The target is the ribonuclease VapC, a member of a family of toxins from prokaryotic toxin-antitoxin systems. The site is a largely helical surface where a hydrophobic patch is bordered by charged side chains, and the binder is a helical miniprotein of 71 residues.

Target sequence: MSVLVDTSVWVDHFRRPLPALIQLLRSDNVLTHPLVMLELACGTPPEPRARTLGDLALLRQTRLAMPGEVADWIERERLYGRGCGAVDCSLLASVLLTASTRLWTRDRRLAELAEQFGVHYVPPDLP

Starting binder sequence: MTPEEIVEKFERAAEEEGVDLDDTIELVAAYFAGEADEGEALIAIRGLLRKYADYPAIREAAEEFKREYLQ

The target's patch includes W10, L25, L56 and L58, with R26, D28, R51, D55 and R60 around it. The starting binder meets it mainly with helix 3, and helix 2 adds a contact at the edge. All structures and binding outcomes here come from predicted complexes, and none is measured.

The likely effect of I43->Y is that predicted binding gets weaker than in the starting design. The binder's I43, in helix 3, nestles among the target's W10, L25, D55 and L56. The mutant cannot be placed reliably on the target, so I can only infer that a large ring with a hydroxyl fits poorly in this mostly nonpolar space.

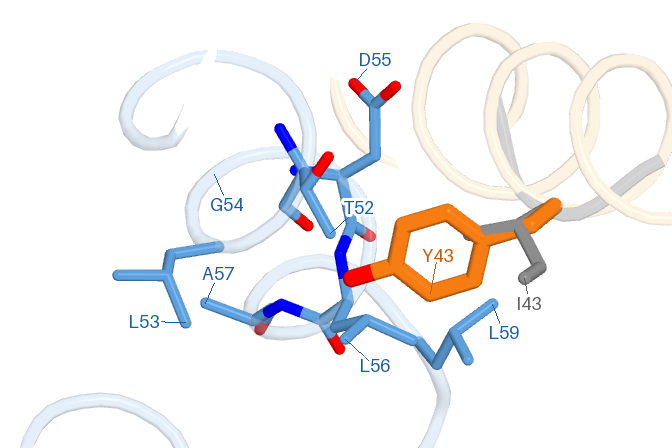
I43->Y laid onto the earlier pose near the target's D55, L56 and L59, with the old side chain gray, the new one orange and target residues blue. These views use one predicted model apiece and draw its polar contacts as dashes; the discussion ignores those that don't recur across predictions.

Computationally, the binder carrying E38->W binds less well than the starting design. E38, also in helix 3, forms a salt bridge with the target's R26. Tryptophan has no charge to offer that arginine, which may be why no convincing complex emerges.

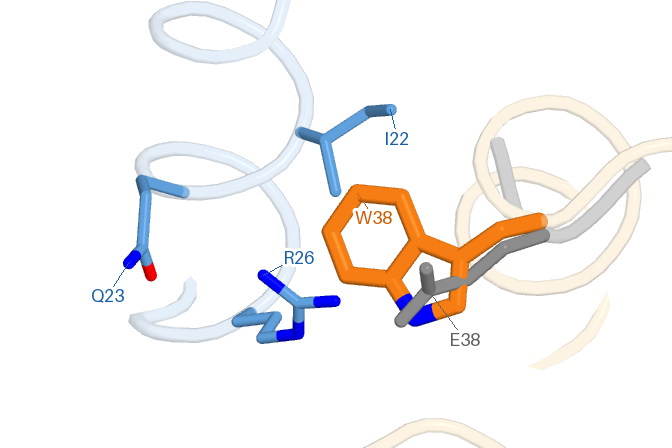
E38->W laid onto the earlier pose, with the target's I22, Q23 and R26.

My guess from the prediction is that G39->F weakens binding. This helix 3 glycine only grazes the target's I22 and L25, and with phenylalanine the binder's placement becomes uncertain. The helix probably passes too close to the target to leave room for a ring.

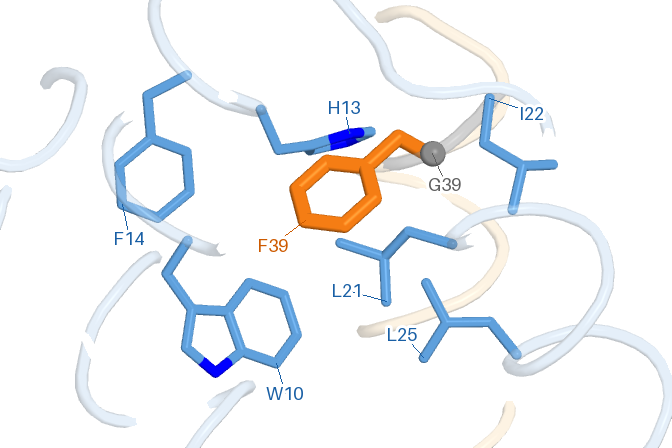
G39->F among the target's W10, H13, I22 and L25.

With L27->F, the expected effect is weaker binding. L27 lies in the binder's helix 2 and rests against the target's R51. An aromatic ring can in principle stack on arginine, but this mutant gives no dependable arrangement, and the contacts do not explain the loss.

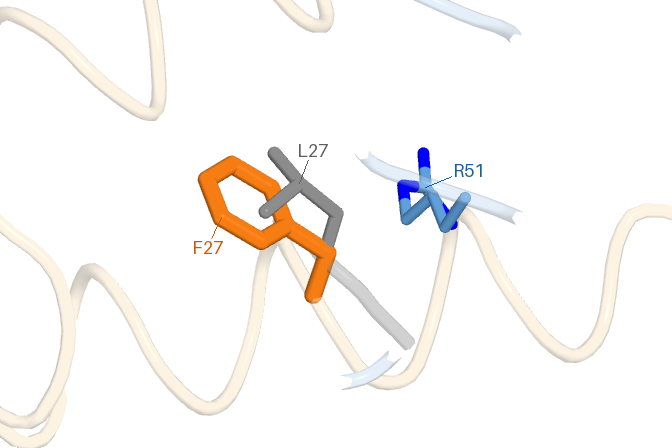
L27->F beside the target's R51.

The E38->M mutant compares unfavorably with the starting design in computed binding. Methionine is slimmer and more flexible than tryptophan, yet the binder's position is again unresolved. That points toward the missing salt bridge with the target's R26, more than bulk, as the shared problem.

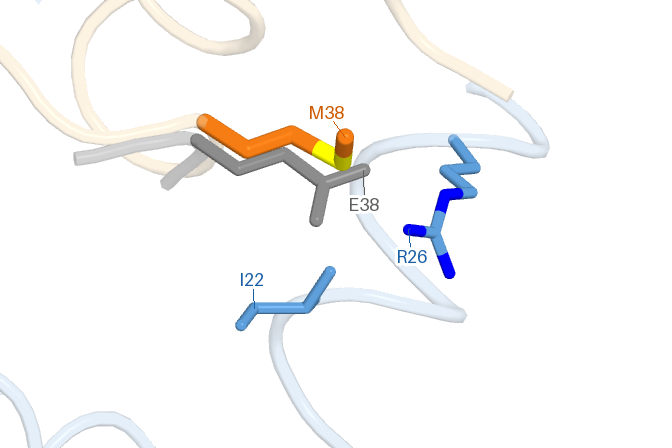
E38->M with the target's I22 and R26.

I expect L70->E to weaken binding. L70 sits in a loop at the binder's C-terminal end and just brushes the target's R26. Glutamate might seem a natural partner for that arginine, but there is no trustworthy complex in which to see them pair, and so marginal a contact leaves the result unexplained.

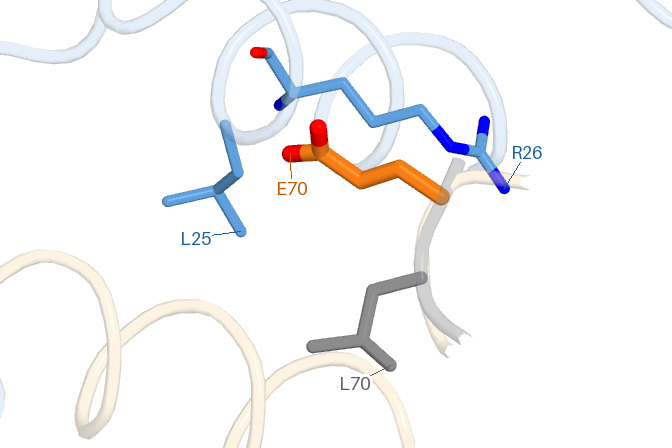
L70->E laid onto the earlier pose, near the target's L25 and R26.

The likely result of E38->K is a drop in predicted binding. The binder's acid, which pairs with the target's R26, becomes a positive side chain, and no clear binding mode survives. Repulsion may contribute, but the loss of negative charge is what tryptophan, methionine and lysine have in common.

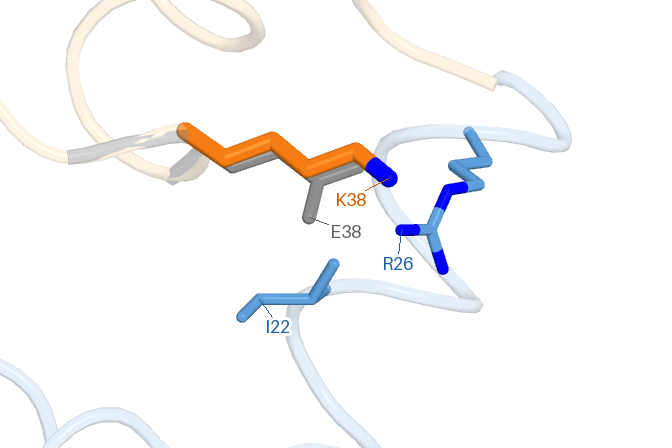
E38->K laid onto the earlier pose, with the target's I22 and R26.

In the calculations, the binder with K51->Y binds worse than the starting design. K51 in helix 3 leans on the target's L58, presumably through the hydrocarbon part of its side chain. A rigid ring may not reproduce that fit, though the mutant's position is too uncertain to tell.

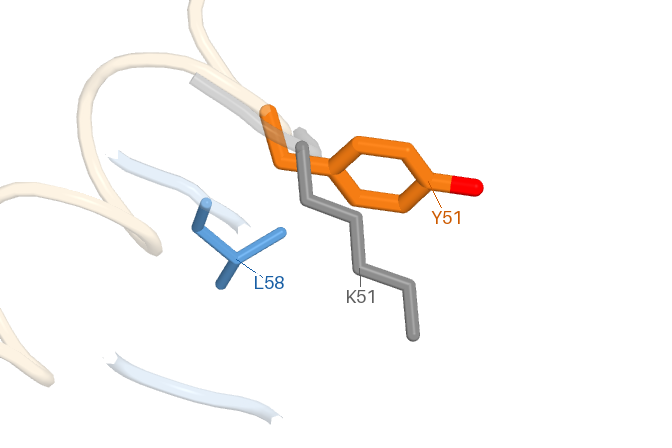
K51->Y next to the target's L58.

My reading of the prediction is that L42->I weakens binding. L42 in helix 3 lies against the target's L25 and R26, and even its isomer leaves the complex poorly defined. Moving the branch closer to the backbone changes the side chain's shape, so I suspect that hydrophobicity alone is not enough here.

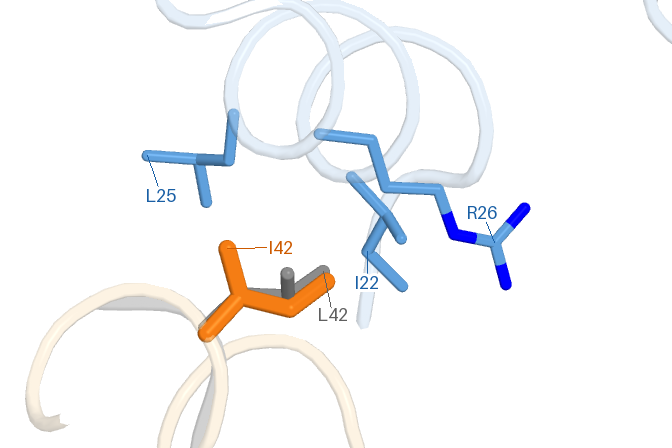
L42->I with the target's I22, L25 and R26.

The predicted effect of R46->K is that binding gets weaker. From helix 3, R46 hydrogen bonds to the backbone of the target's L25 and R26 and lies against its D28. Lysine keeps the charge but yields no reliable complex, suggesting that hydrogen-bond geometry matters more here than being positive.

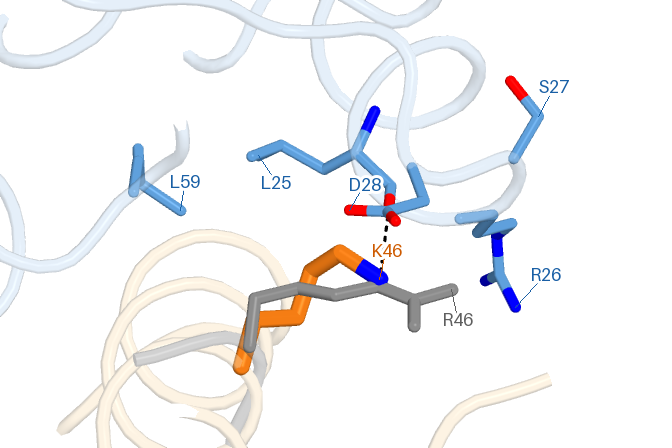
R46->K near the target's L25, R26 and D28.

As modelled, the binder carrying I43->K binds less well than the starting design. The isoleucine's contacts with the target's W10, L25, D55 and L56 give way to an unsettled arrangement. Lysine could in principle pair with that aspartate, but burying a charge among the other residues is probably too costly. Like tyrosine, it brings a longer side chain with a polar tip to a pocket that seems to prefer a compact hydrocarbon.

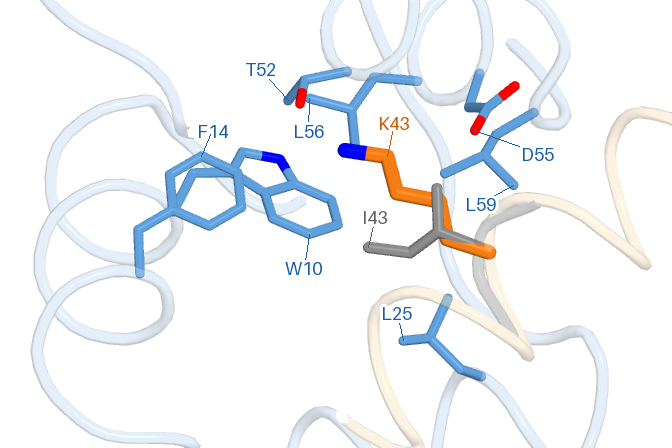
I43->K laid onto the earlier pose, among the target's W10, L25, D55 and L56.

My expectation is that R46->N greatly strengthens binding relative to the starting design. N46 keeps the hydrogen bond to the backbone of the target's L25 and gives up the contacts with its R26 and D28. Meanwhile K66, in the binder's helix 4, gains a hydrogen bond to the target's R26 backbone. My inference is that a short, neutral amide suits this spot better than a long cation, whether arginine or lysine, and lets K66 approach. This mutant becomes the best design so far, and N46 is carried forward.

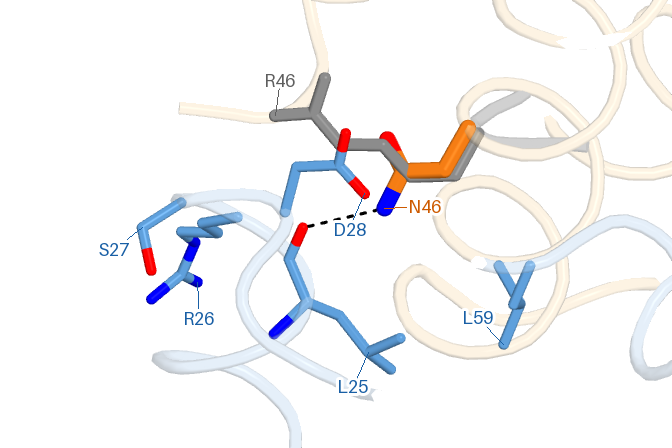
R46->N near the target's L25, R26 and D28.

The likely effect of R50->P is that predicted binding gets far weaker than in the best design so far. R50, in the binder's helix 3, hydrogen bonds to the backbone of the target's L58 and lies along its L59 and R60, bringing two positive charges close together. Proline cannot donate that bond and tends to distort a helix, and either could explain why the mutant finds no secure place on the target.

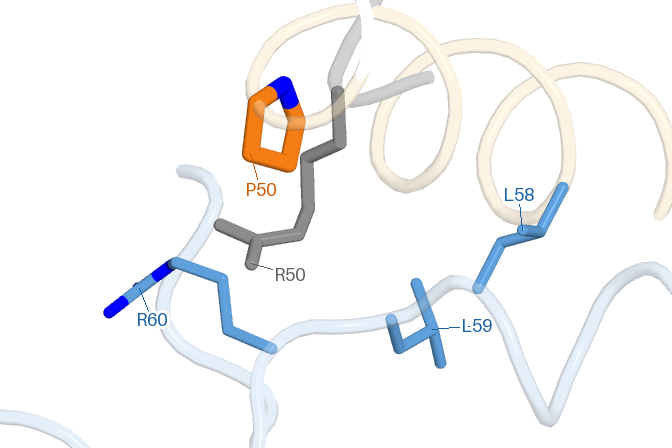
R50->P with the target's L58, L59 and R60.

Computationally, the K66->Y mutant binds far worse than the best design so far. The binder's lysine hydrogen bonds to the backbone of the target's R26, whereas tyrosine only skims that residue. A new hydrogen bond from the backbone of the binder's L70 to the same arginine apparently does not compensate. This fits the idea that the K66 contact is part of what N46 brings.

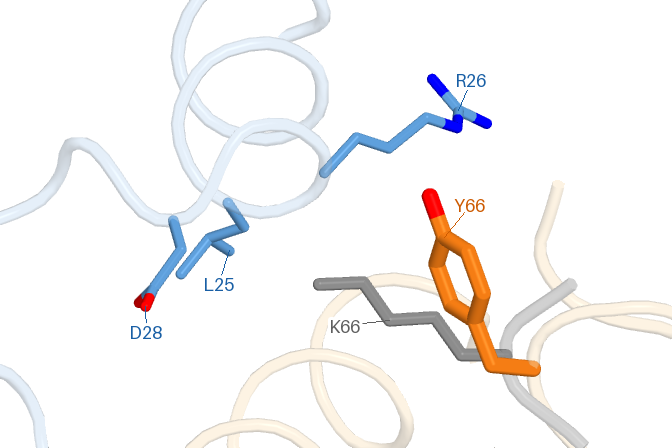
K66->Y near the target's L25, R26 and D28.

Going by the prediction, I think A44->H strengthens binding. The alanine in the binder's helix 3 hardly reaches the target's D55, while histidine rests against it and forms a hydrogen bond. A donor long enough to meet the carboxylate is a plausible source of the gain. The binder's R50 also no longer holds its charge close to the target's R60, which may help. H44 joins N46 in the best design so far.

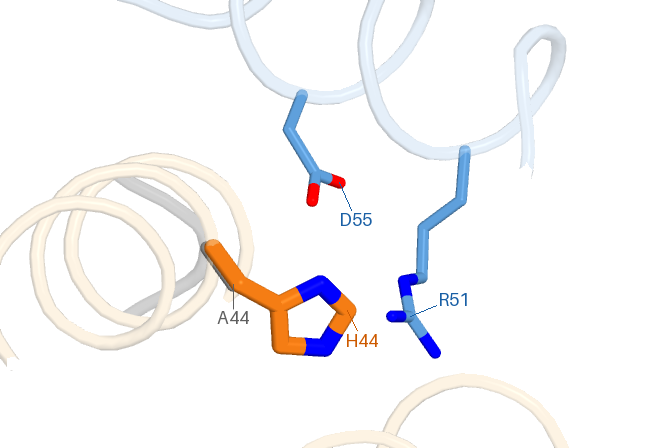
A44->H with the target's R51 and D55.

With R50->V, binding is predicted to get much weaker. In the best design so far, R50 now forms a salt bridge with the target's D28, as well as bonding to its L58 backbone and lying against its R60. Valine makes only glancing contact with those last two residues. It is short and has no polar group, so the lost salt bridge and hydrogen bond, together with the lost packing, probably account for the fall.

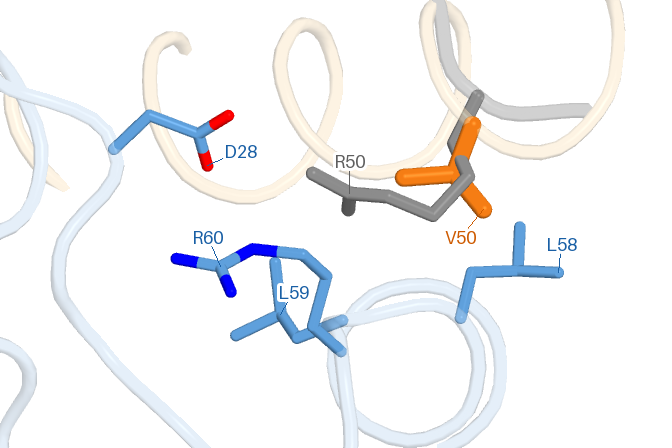
R50->V among the target's D28, L58, L59 and R60.

The R50->M mutant also falls short of the best design so far in computed binding, though by less than valine. Methionine still lies against the target's R60 but makes neither the salt bridge with its D28 nor the hydrogen bond to its L58 backbone. Taking proline, valine and methionine together, I infer that length recovers some of what arginine provides and that the rest depends on its guanidinium group.

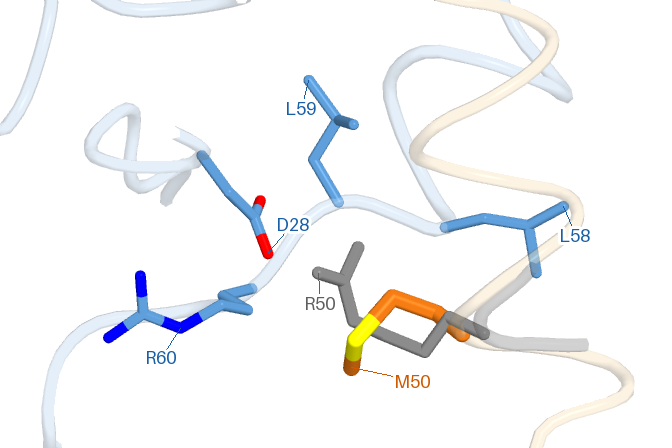
R50->M among the target's D28, L58, L59 and R60.

My guess from the model is that G47->A strengthens binding. The glycine in the binder's helix 3 scarcely meets the target's L58, while alanine's methyl group settles against both its D55 and L58. It probably fills a small gap, and alanine also favors a helix more than glycine does. The binder's R50 loses its salt bridge with the target's D28, so that pairing seems dispensable. A47 is kept.

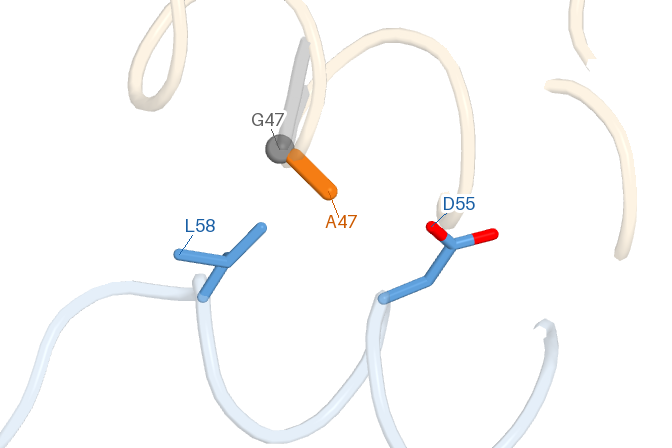
G47->A beside the target's D55 and L58.

The best design overall carries R46->N + A44->H + G47->A. It is predicted to bind far better than the starting design, and its modelled interface is well defined.

Final binder sequence: MTPEEIVEKFERAAEEEGVDLDDTIELVAAYFAGEADEGEALIHINALLRKYADYPAIREAAEEFKREYLQ

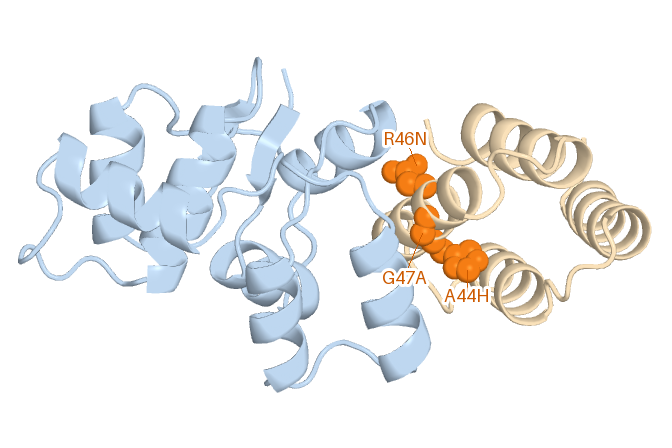
The whole final complex, with the target pale blue, the binder pale orange and the binder's substituted H44, N46 and A47 side chains as orange spheres.

The predictions favor a binder that lays helix 3 closely across the hydrophobic patch. At its center they want aliphatic side chains of a particular shape: isoleucine at binder position 43 against the target's W10, L25 and L56, and leucine at 42 against its L25 and R26. Small residues suit the close approaches, with glycine preferred to phenylalanine at 39 and alanine preferred to glycine at 47.

Around that core, they favor polar side chains matched to particular partners. An acid at binder position 38 pairs with the target's R26, and histidine at 44 bonds to its D55. The target's backbone matters too, taking hydrogen bonds at L25 from the binder's short, neutral N46, at R26 from the binder's K66, and at L58 from the binder's R50. At the edges, the binder's D23 and L27 rest on the target's R51, and the binder's K51 on the target's L58.

The predictions argue against removing the negative charge at binder position 38, putting a longer, polar-tipped residue at 43, keeping a long cation at 46, or replacing the arginine at 50 with proline or another nonpolar side chain. Glutamate at 70 is also disfavored, for no clear reason. Phenylalanine, tyrosine and tryptophan lower predicted binding wherever they are tried, so this surface appears to reward a close fit and well-placed hydrogen bonds more than added bulk.